Biochemist: The target is the extracellular endo-alpha-(1->5)-L-arabinanase C-terminal domain-containing protein from the Chryseobacterium group.

Target sequence, possibly a single domain: MYFLNDEKISCSCLFFHLSIFSFSQITSSQIIGNWKVVKILNEIGNQDLANGFESAIFKFDNNFDFTLKSSNDNPLFSKIESMTKNTKWKIDSLKNKIRIGTKKDNYSTIFIEVEQKNERVIFHLIESDIKLEMMKL

Starting minibinder sequence: MTIEEINKKMKELRKDLNEEEKEAVDFAFLIYFASKDFENFTEKDFEKFEKKMEKFFKEVKEQ

Computed backbone of the complex, before any changes:
Amino acid sequence: MYFLNDEKISCSCLFFHLSIFSFSQITSSQIIGNWKVVKILNEIGNQDLANGFESAIFKFDNNFDFTLKSSNDNPLFSKIESMTKNTKWKIDSLKNKIRIGTKKDNYSTIFIEVEQKNERVIFHLIESDIKLEMMKL
Amino acid sequence: MTIEEINKKMKELRKDLNEEEKEAVDFAFLIYFASKDFENFTEKDFEKFEKKMEKFFKEVKEQ
Repeated sequence: MYFLNDEKISCSCLFFHLSIFSFSQITSSQIIGNWKVVKILNEIGNQDLANGFESAIFKFDNNFDFTLKSSNDNPLFSKIESMTKNTKWKIDSLKNKIRIGTKKDNYSTIFIEVEQKNERVIFHLIESDIKLEMMKL
Repeated sequence: MTIEEINKKMKELRKDLNEEEKEAVDFAFLIYFASKDFENFTEKDFEKFEKKMEKFFKEVKEQ
């Protein structure tokens, strides 16, 4: 909290600002488009889930519609596709997550933390602990 | 954990959510459970999910 010593508070404020700007803040223009899963980075216990994600495309429309589709036609992933039908996406207030859902569910269907290191982009599906290396098409 | 134990804990986790949020949490758990080794799903695994969901909905209410 800002209330102790002017010089200490000034250094803390500057450090705080540098920490905020050193985070990979995401913008809508960076996200809009089609994103292909290149590689699953963690172990997934269910093979149908893994197979679905390996062929999945995440689409973020410029009118904020979200679509998730996979070329792997299996019952588990078809349910995931169905649950994401007619969903929207938005960037959270801290600009470090994509929230997918509807106004009624408070955009709580899927939470994606986006990490960008050099040319690699990683989608961390927070609820499931699934990490996906992504490529923007 | 047994399915009965999971269902009991999920009911408590979901109790203050609206119906759409309940569906979202159930969906999130389906994916989480499928991502784990379901034959060795432990109470600690459930607690990790529970803490994530509680933190998220607390943040949503504060925004």

Structural biologist: Every structure and effect on binding here is a prediction, presumably a reasonable guess, and none has been measured.

Biochemist: What happens with arginine in place of Lys52, in the binder's third helix?

Structural biologist: The calculation has no real preference, so the starting design remains the baseline. Lysine forms a salt bridge with target Asp129 and a hydrogen bond to the backbone of target Ile126. Arginine, also positive, keeps the bridge and trades the hydrogen bond for packing.

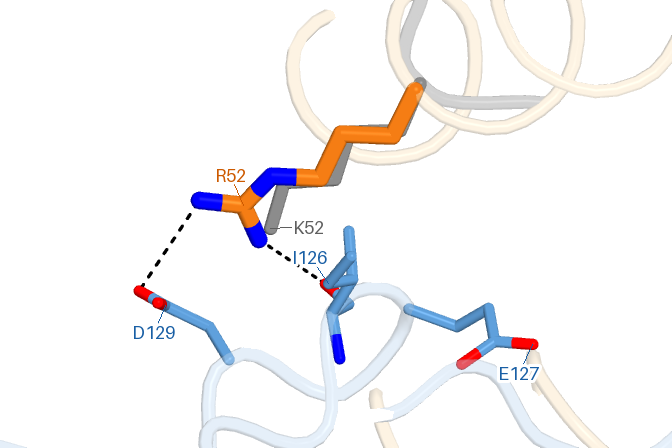
Arginine in place of Lys52 near target Ile126 and Asp129, with the old side chain gray, the new one orange and target residues blue. The close-ups each come from a single predicted structure, whose polar contacts are dashed; a bond that most other predictions lack is treated as absent in the text.

Biochemist: What about leucine in place of both Glu20 and Glu21, with methionine in place of Leu30?

Structural biologist: This mutant is much less likely to bind, by the model, which cannot place it reliably. In the baseline's second helix, the glutamates lie along the target's Lys104 to Asn106 loop, and Leu30 meets target Leu76 and Lys79. Leucines may suit that polar loop poorly, but the three effects cannot be separated.

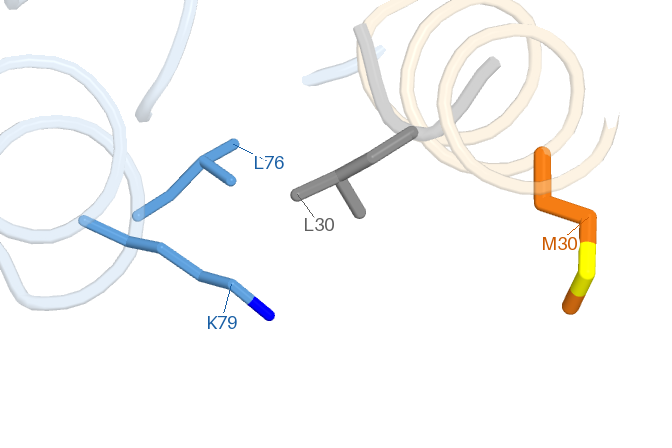
Methionine in place of Leu30, overlaid on the baseline's pose beside target Leu76 and Lys79.

Biochemist: And valine in place of Ala28?

Structural biologist: It is strongly disfavored by the calculation, and no convincing complex emerges. Ala28, in the second helix, sits against target Glu127. I infer that there is too little room for a branched side chain.

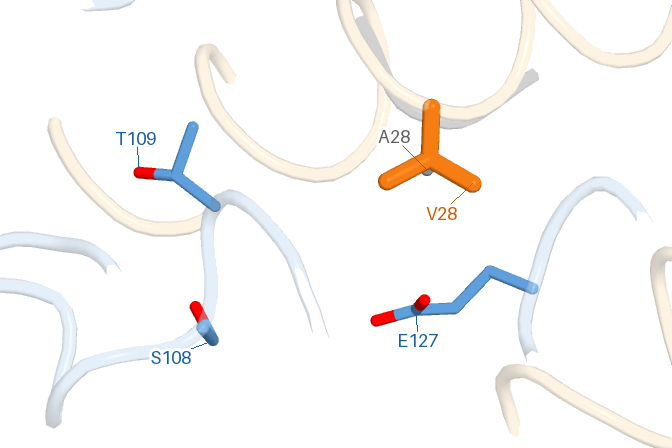
Valine in place of Ala28, with target Ser108, Thr109 and Glu127.

Biochemist: How does glutamate in place of Phe56 fare?

Structural biologist: The model makes it much more likely to bind, and it becomes the baseline. The third-helix phenylalanine rests on target Arg99, Ser108 and Phe111. Glutamate still reaches Phe111, adds target Ile126 and forms a salt bridge with target Lys97. Binder Glu59 also meets target Lys95, while binder Leu30 leaves target Leu76. A long acidic side chain seems to suit this basic patch.

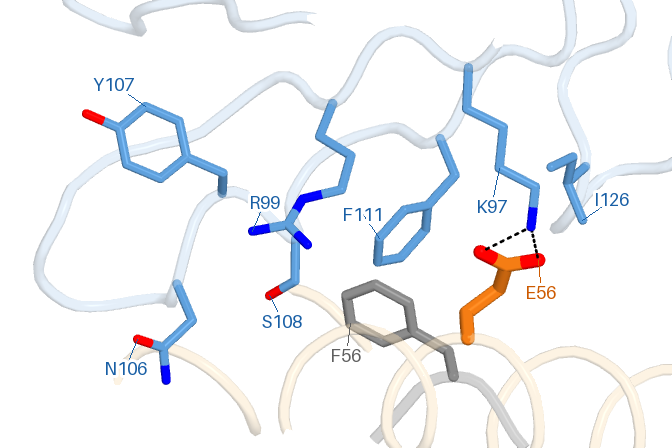
Glutamate in place of Phe56, among target Lys97, Arg99, Phe111 and Ile126.

Biochemist: Suppose we have threonine in place of Glu20 and aspartate in place of Glu56?

Structural biologist: The pair is heavily disfavored by the calculation, with no dependable binding arrangement. Aspartate keeps the charge but is a carbon shorter, so it may struggle to reach target Lys97 while packing on Phe111. Threonine removes the acid beside target Lys104 and is a poorer helix former. Either could be responsible.

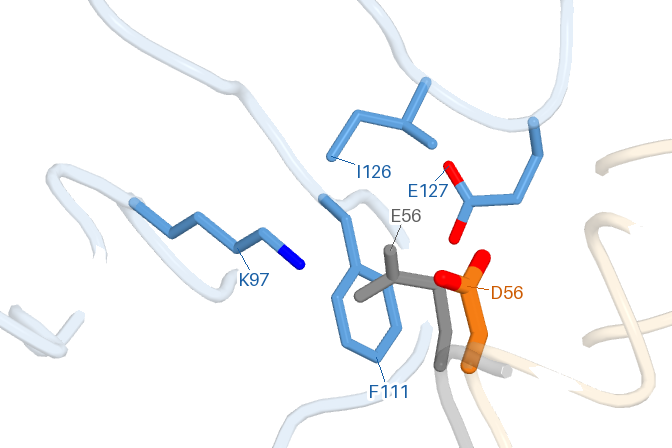
Aspartate in place of Glu56, with target Lys97, Phe111 and Ile126.

Biochemist: What of glycine in place of Asp37 and threonine in place of Lys52?

Structural biologist: This mutant is favored by the calculation and is the new baseline. Asp37, in a binder loop, has no stable contact, whereas glycine grazes target Gly45. Threonine still packs on target Ile126 but gives up lysine's hydrogen bond and its salt bridge to Asp129. Binder Ala24, Tyr32 and Ala34 pick up target Asp105, Asp129 and Asn46, respectively. Smaller side chains may let the binder settle closer, though neither substitution can be credited alone.

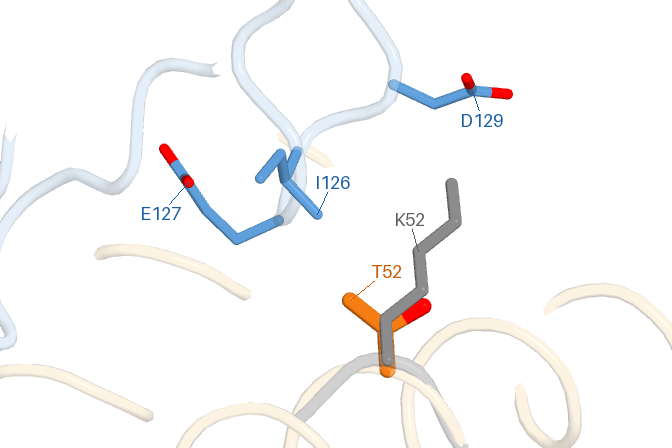
Threonine in place of Lys52, near target Ile126, Glu127 and Asp129.

Biochemist: Now take glycine in place of Glu21, asparagine in place of Gly37 and alanine in place of Val60.

Structural biologist: That one is less likely to bind, by the model. Position 21 loses its hydrogen bond to target Asn106 and most of its contact with Asp105. Asparagine finds no lasting partner, and alanine only skims target Arg99 and Asn106, where valine packs on the latter. Binder Tyr32 also leaves target Asp129. Glycine might loosen the second helix as well.

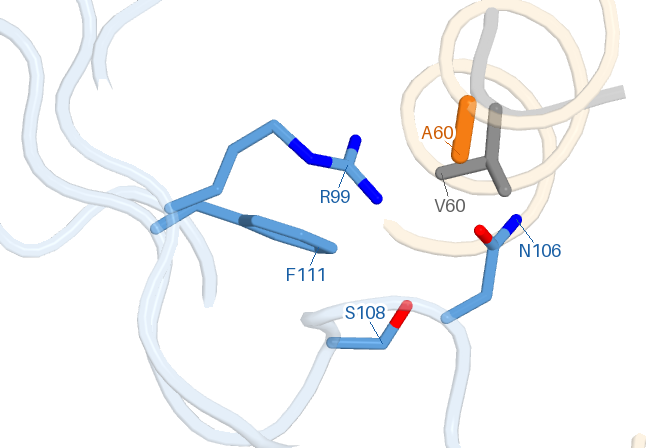
Alanine in place of Val60, with target Arg99, Asn106 and Phe111.

Biochemist: What comes of phenylalanine in place of Met53 and asparagine in place of Gln63?

Structural biologist: The modelled chance of binding hardly moves, and the baseline stands. Methionine's packing on target Glu127 disappears, as does the terminal glutamine's hydrogen bond to target Asp92; asparagine merely brushes target Arg99. Binder Val60 gains target Phe111. Neither lost contact looks essential.

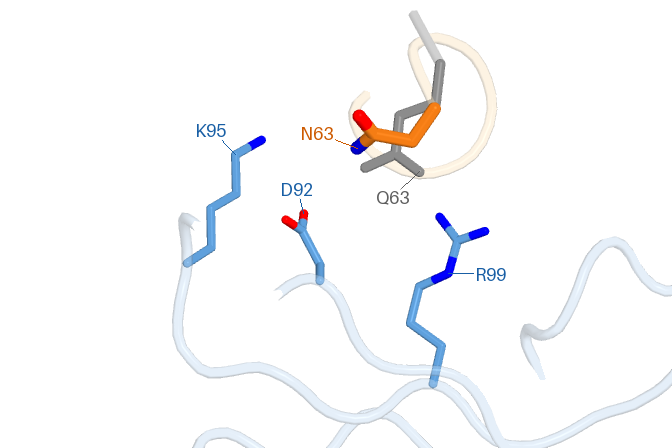
Asparagine in place of Gln63, near target Asp92, Lys95 and Arg99.

Biochemist: And glutamate in place of Asn7, with leucine in place of Ile31?

Structural biologist: It is about as likely to bind, by the model, and is not carried forward. Position 7, in the first helix, has no steady contact either way. Ile31 touches target Leu49, Ile80 and Ser128, while leucine keeps only Ile80. Binder contacts with target Asp129 and Asn46 also drop away, and Val60 gains target Phe111. The contacts don't explain why those losses cost so little.

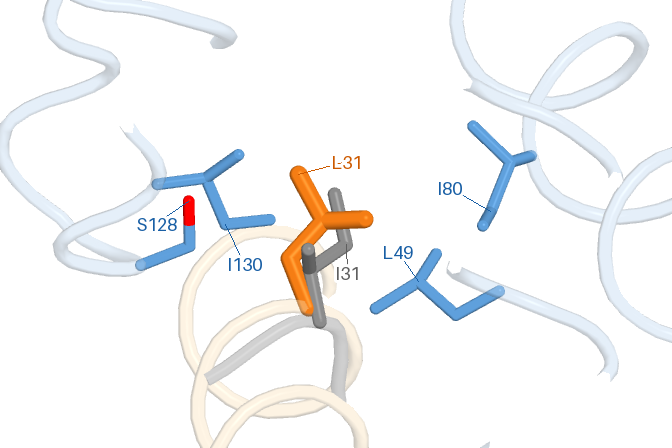
Leucine in place of Ile31, with target Leu49, Ile80 and Ser128.

Biochemist: How about methionine in place of Glu20, glutamine in place of Glu21 and proline in place of Glu56?

Structural biologist: The calculation disfavors this mutant sharply. Methionine preserves the packing on target Lys104 and Asp105, but glutamine loses the hydrogen bond to Asn106. Proline retains target Phe111 without the Lys97 salt bridge or Ile126 contact. Binder Asn18, Ala24 and Phe57 lose contacts too. Proline probably distorts the third helix, although it isn't the only suspect.

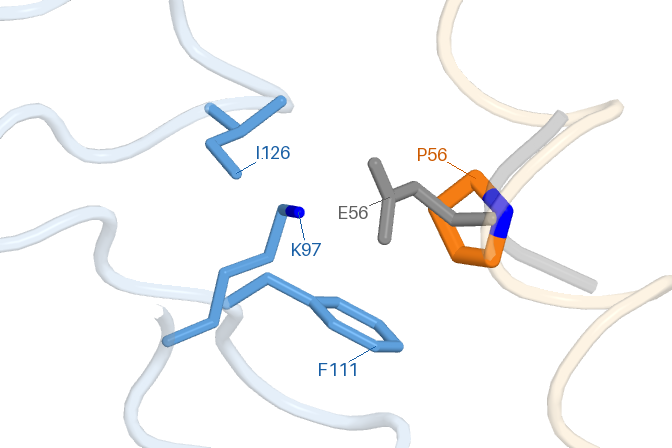
Proline in place of Glu56, beside target Lys97, Phe111 and Ile126.

Biochemist: What does the model make of tyrosine in place of Asn18 and tryptophan in place of Val60?

Structural biologist: It finds the mutant less likely to bind. Asn18, in a binder loop, hydrogen-bonds to the backbone of target Lys104, and tyrosine offers no replacement. Tryptophan adds target Arg99 to valine's Asn106 contact, and binder Glu21 gains packing on that asparagine, but binder Met53 leaves target Glu127. The lost hydrogen bond or the added bulk could account for it.

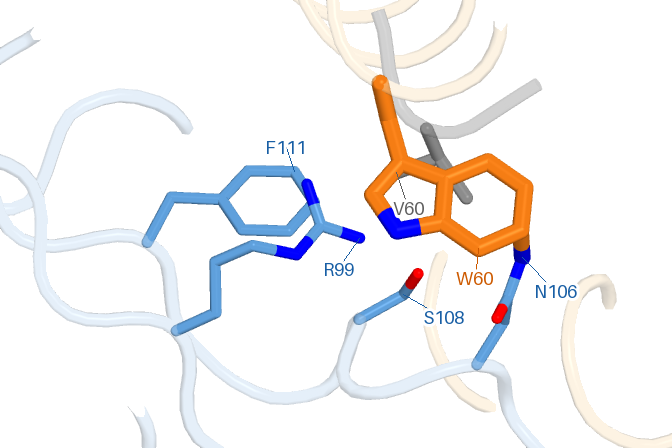
Tryptophan in place of Val60, with target Arg99, Asn106 and Phe111.

Biochemist: And alanine in place of Val60 by itself?

Structural biologist: The calculation is indifferent, so valine stays. Packing on target Asn106 dwindles, while binder Glu56 gains a salt bridge with target Arg99. This suggests that the earlier setback involving this alanine owes more to the substitutions at 21 and 37, or to the combination.

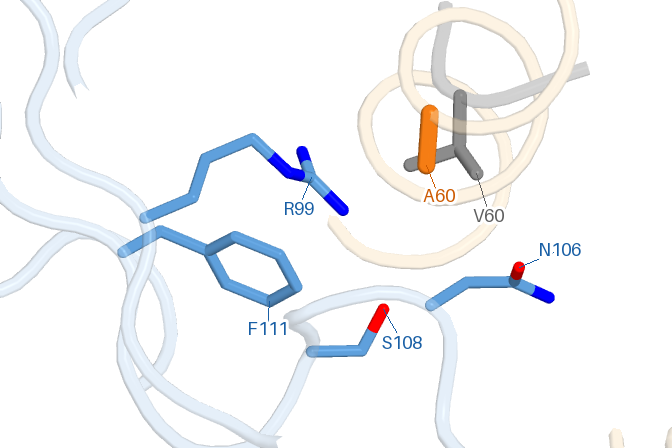
Alanine in place of Val60, near target Arg99, Asn106 and Ser108.

Biochemist: Consider aspartate in place of Glu20, glycine in place of Leu30 and serine in place of Lys48.

Structural biologist: Binding is roughly as likely as before, by the model, and the baseline holds. Aspartate keeps both the charge and the contacts with target Lys104 and Asp105. Glycine gives up the packing around target Lys79, serine loses the salt bridge with target Asp129, and binder Glu23 gains target Met83. Leu30 and Lys48 appear dispensable in this setting.

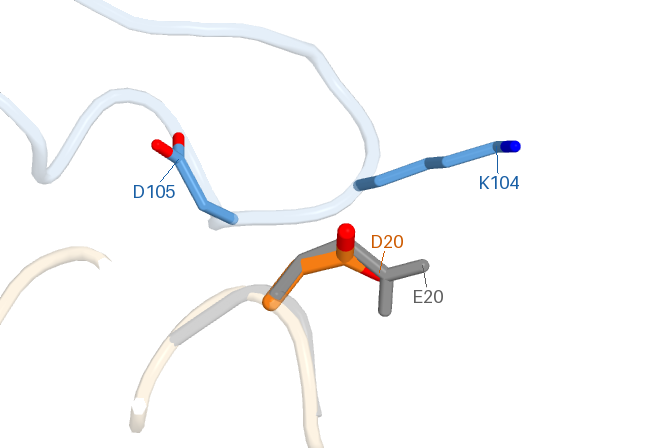
Aspartate in place of Glu20, beside target Lys104 and Asp105.

Biochemist: What about leucine in place of Tyr32 and serine in place of Val60?

Structural biologist: They are neither favored nor disfavored, and are left behind. Leucine holds target Ser128 but not Asp129, and serine only grazes target Arg99 and Asn106. Binder Ala24, Ser35 and Met53 lose contacts, while Glu56 gains a salt bridge and a hydrogen bond with target Arg99, perhaps in compensation.

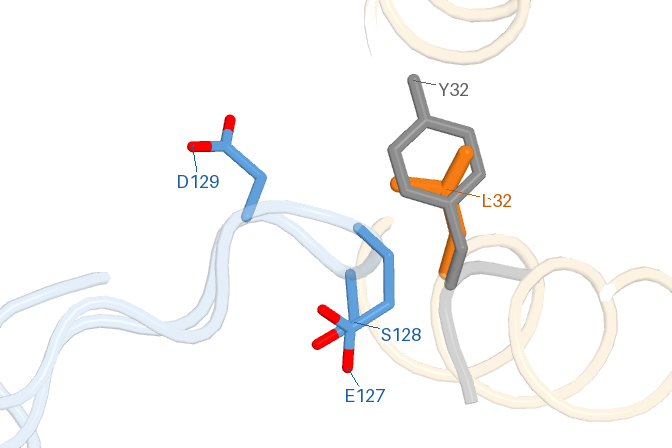
Leucine in place of Tyr32, with target Glu127, Ser128 and Asp129.

Biochemist: Does histidine in place of Ser35 change anything?

Structural biologist: The predicted likelihood of binding is much the same, so serine stays. In the second helix, serine hydrogen-bonds to the backbones of target Gly45 and Ser128 and packs on Ile130. Histidine keeps all that, adds bonds to the backbones of target Glu43 and Asp129, and touches Ile44. The extra bonds may merely repay the cost of displacing water.

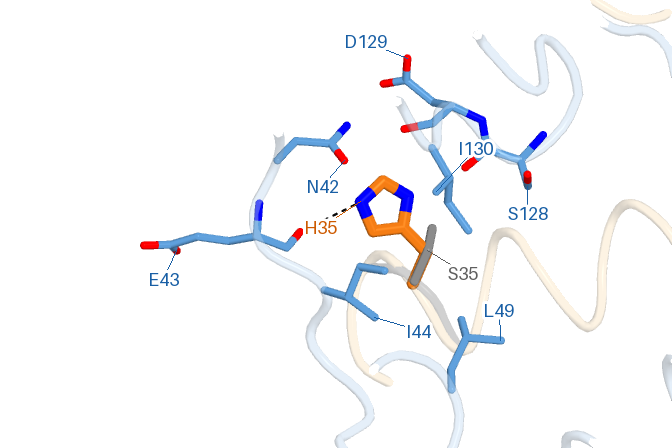
Histidine in place of Ser35, among target Glu43, Ile44, Ser128, Asp129 and Ile130.

Biochemist: And histidine in place of Asp45?

Structural biologist: The calculation treats the two about equally, and the baseline is unchanged. Neither side chain at this third-helix position makes steady contact with the target, which probably explains why.

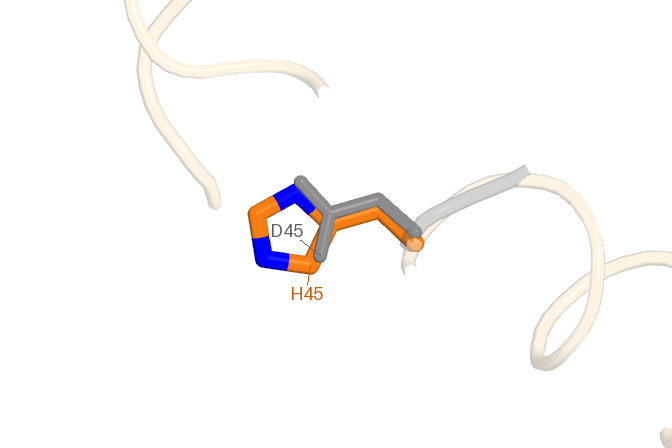
Histidine in place of Asp45, with no target residue close enough to be drawn.

Biochemist: What happens with glycine in place of Ala28, leucine in place of Ile31 and arginine in place of Lys61?

Structural biologist: This mutant is more likely to bind, by the model, and becomes the baseline. Glycine only skims target Glu127, which binder Phe49 now packs against. Leucine again keeps just target Ile80, with the same losses at Asp129 and Asn46 and the same gain at Phe111. Arginine brushes target Asn106, where lysine has no steady contact. Leucine brings no gain in its earlier pairing, so glycine or arginine may matter more. Extra room at 28 would fit valine's poor showing, but no mutant isolates it.

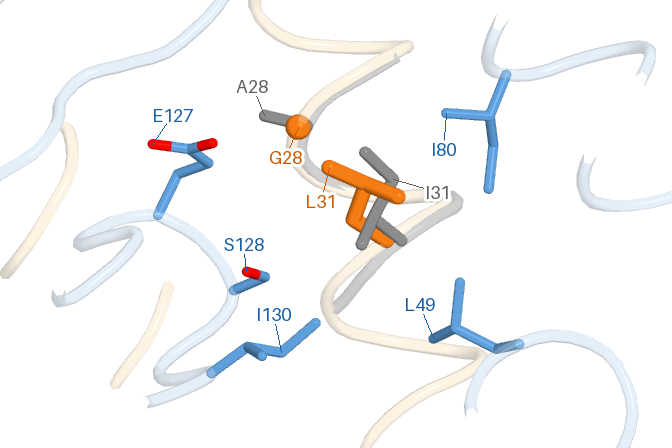
Leucine in place of Ile31 and glycine in place of Ala28, with target Leu49, Ile80, Glu127 and Ser128.

Biochemist: Which design comes out best overall?

Structural biologist: That latest one, which carries Gly28, Leu31, Gly37, Thr52, Glu56 and Arg61. It has a confidently predicted interface and is much more likely to bind than the starting design, by the model.

Its sequence is: MTIEEINKKMKELRKDLNEEEKEAVDFGFLLYFASKGFENFTEKDFEKFEKTMEKEFKEVREQ

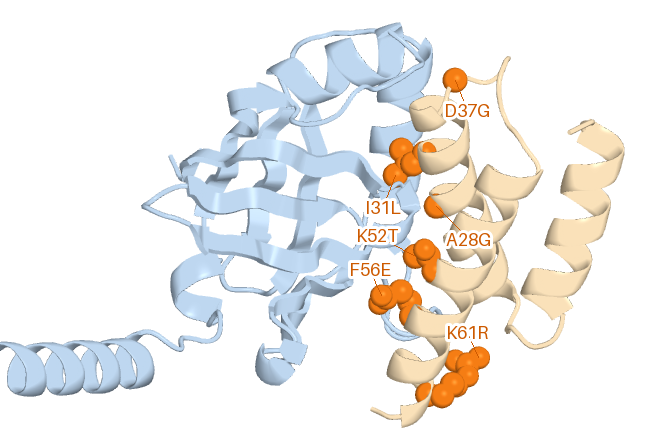
The final complex, with the target pale blue, the binder pale orange and side chains that differ from the start as orange spheres.

Biochemist: So what does this target want from a binder?

Structural biologist: The predictions favor an interface carried by the second and third helices. The clearest preferences are glutamate at binder position 56, reaching target Lys97 across Phe111 and Ile126, and a very small residue at 28, facing target Glu127. Gly37 and Thr52 are favored as a pair.

The favored designs also keep hydrophobic side chains at binder positions 27 and 31 against target Ile80, although Phe27 is never varied. Along the target's Lys104 to Asn106 loop, they keep binder Asn18, an acid at 20 and Glu21. Binder position 35 bonds to the target's backbone as either serine or histidine, and 60 tolerates valine, alanine or serine.

The predictions argue against valine at 28. With less certainty, since these come only in combinations, they also argue against aspartate or proline at 56, removing the acids at 20 and 21, and large aromatics at 18 and 60.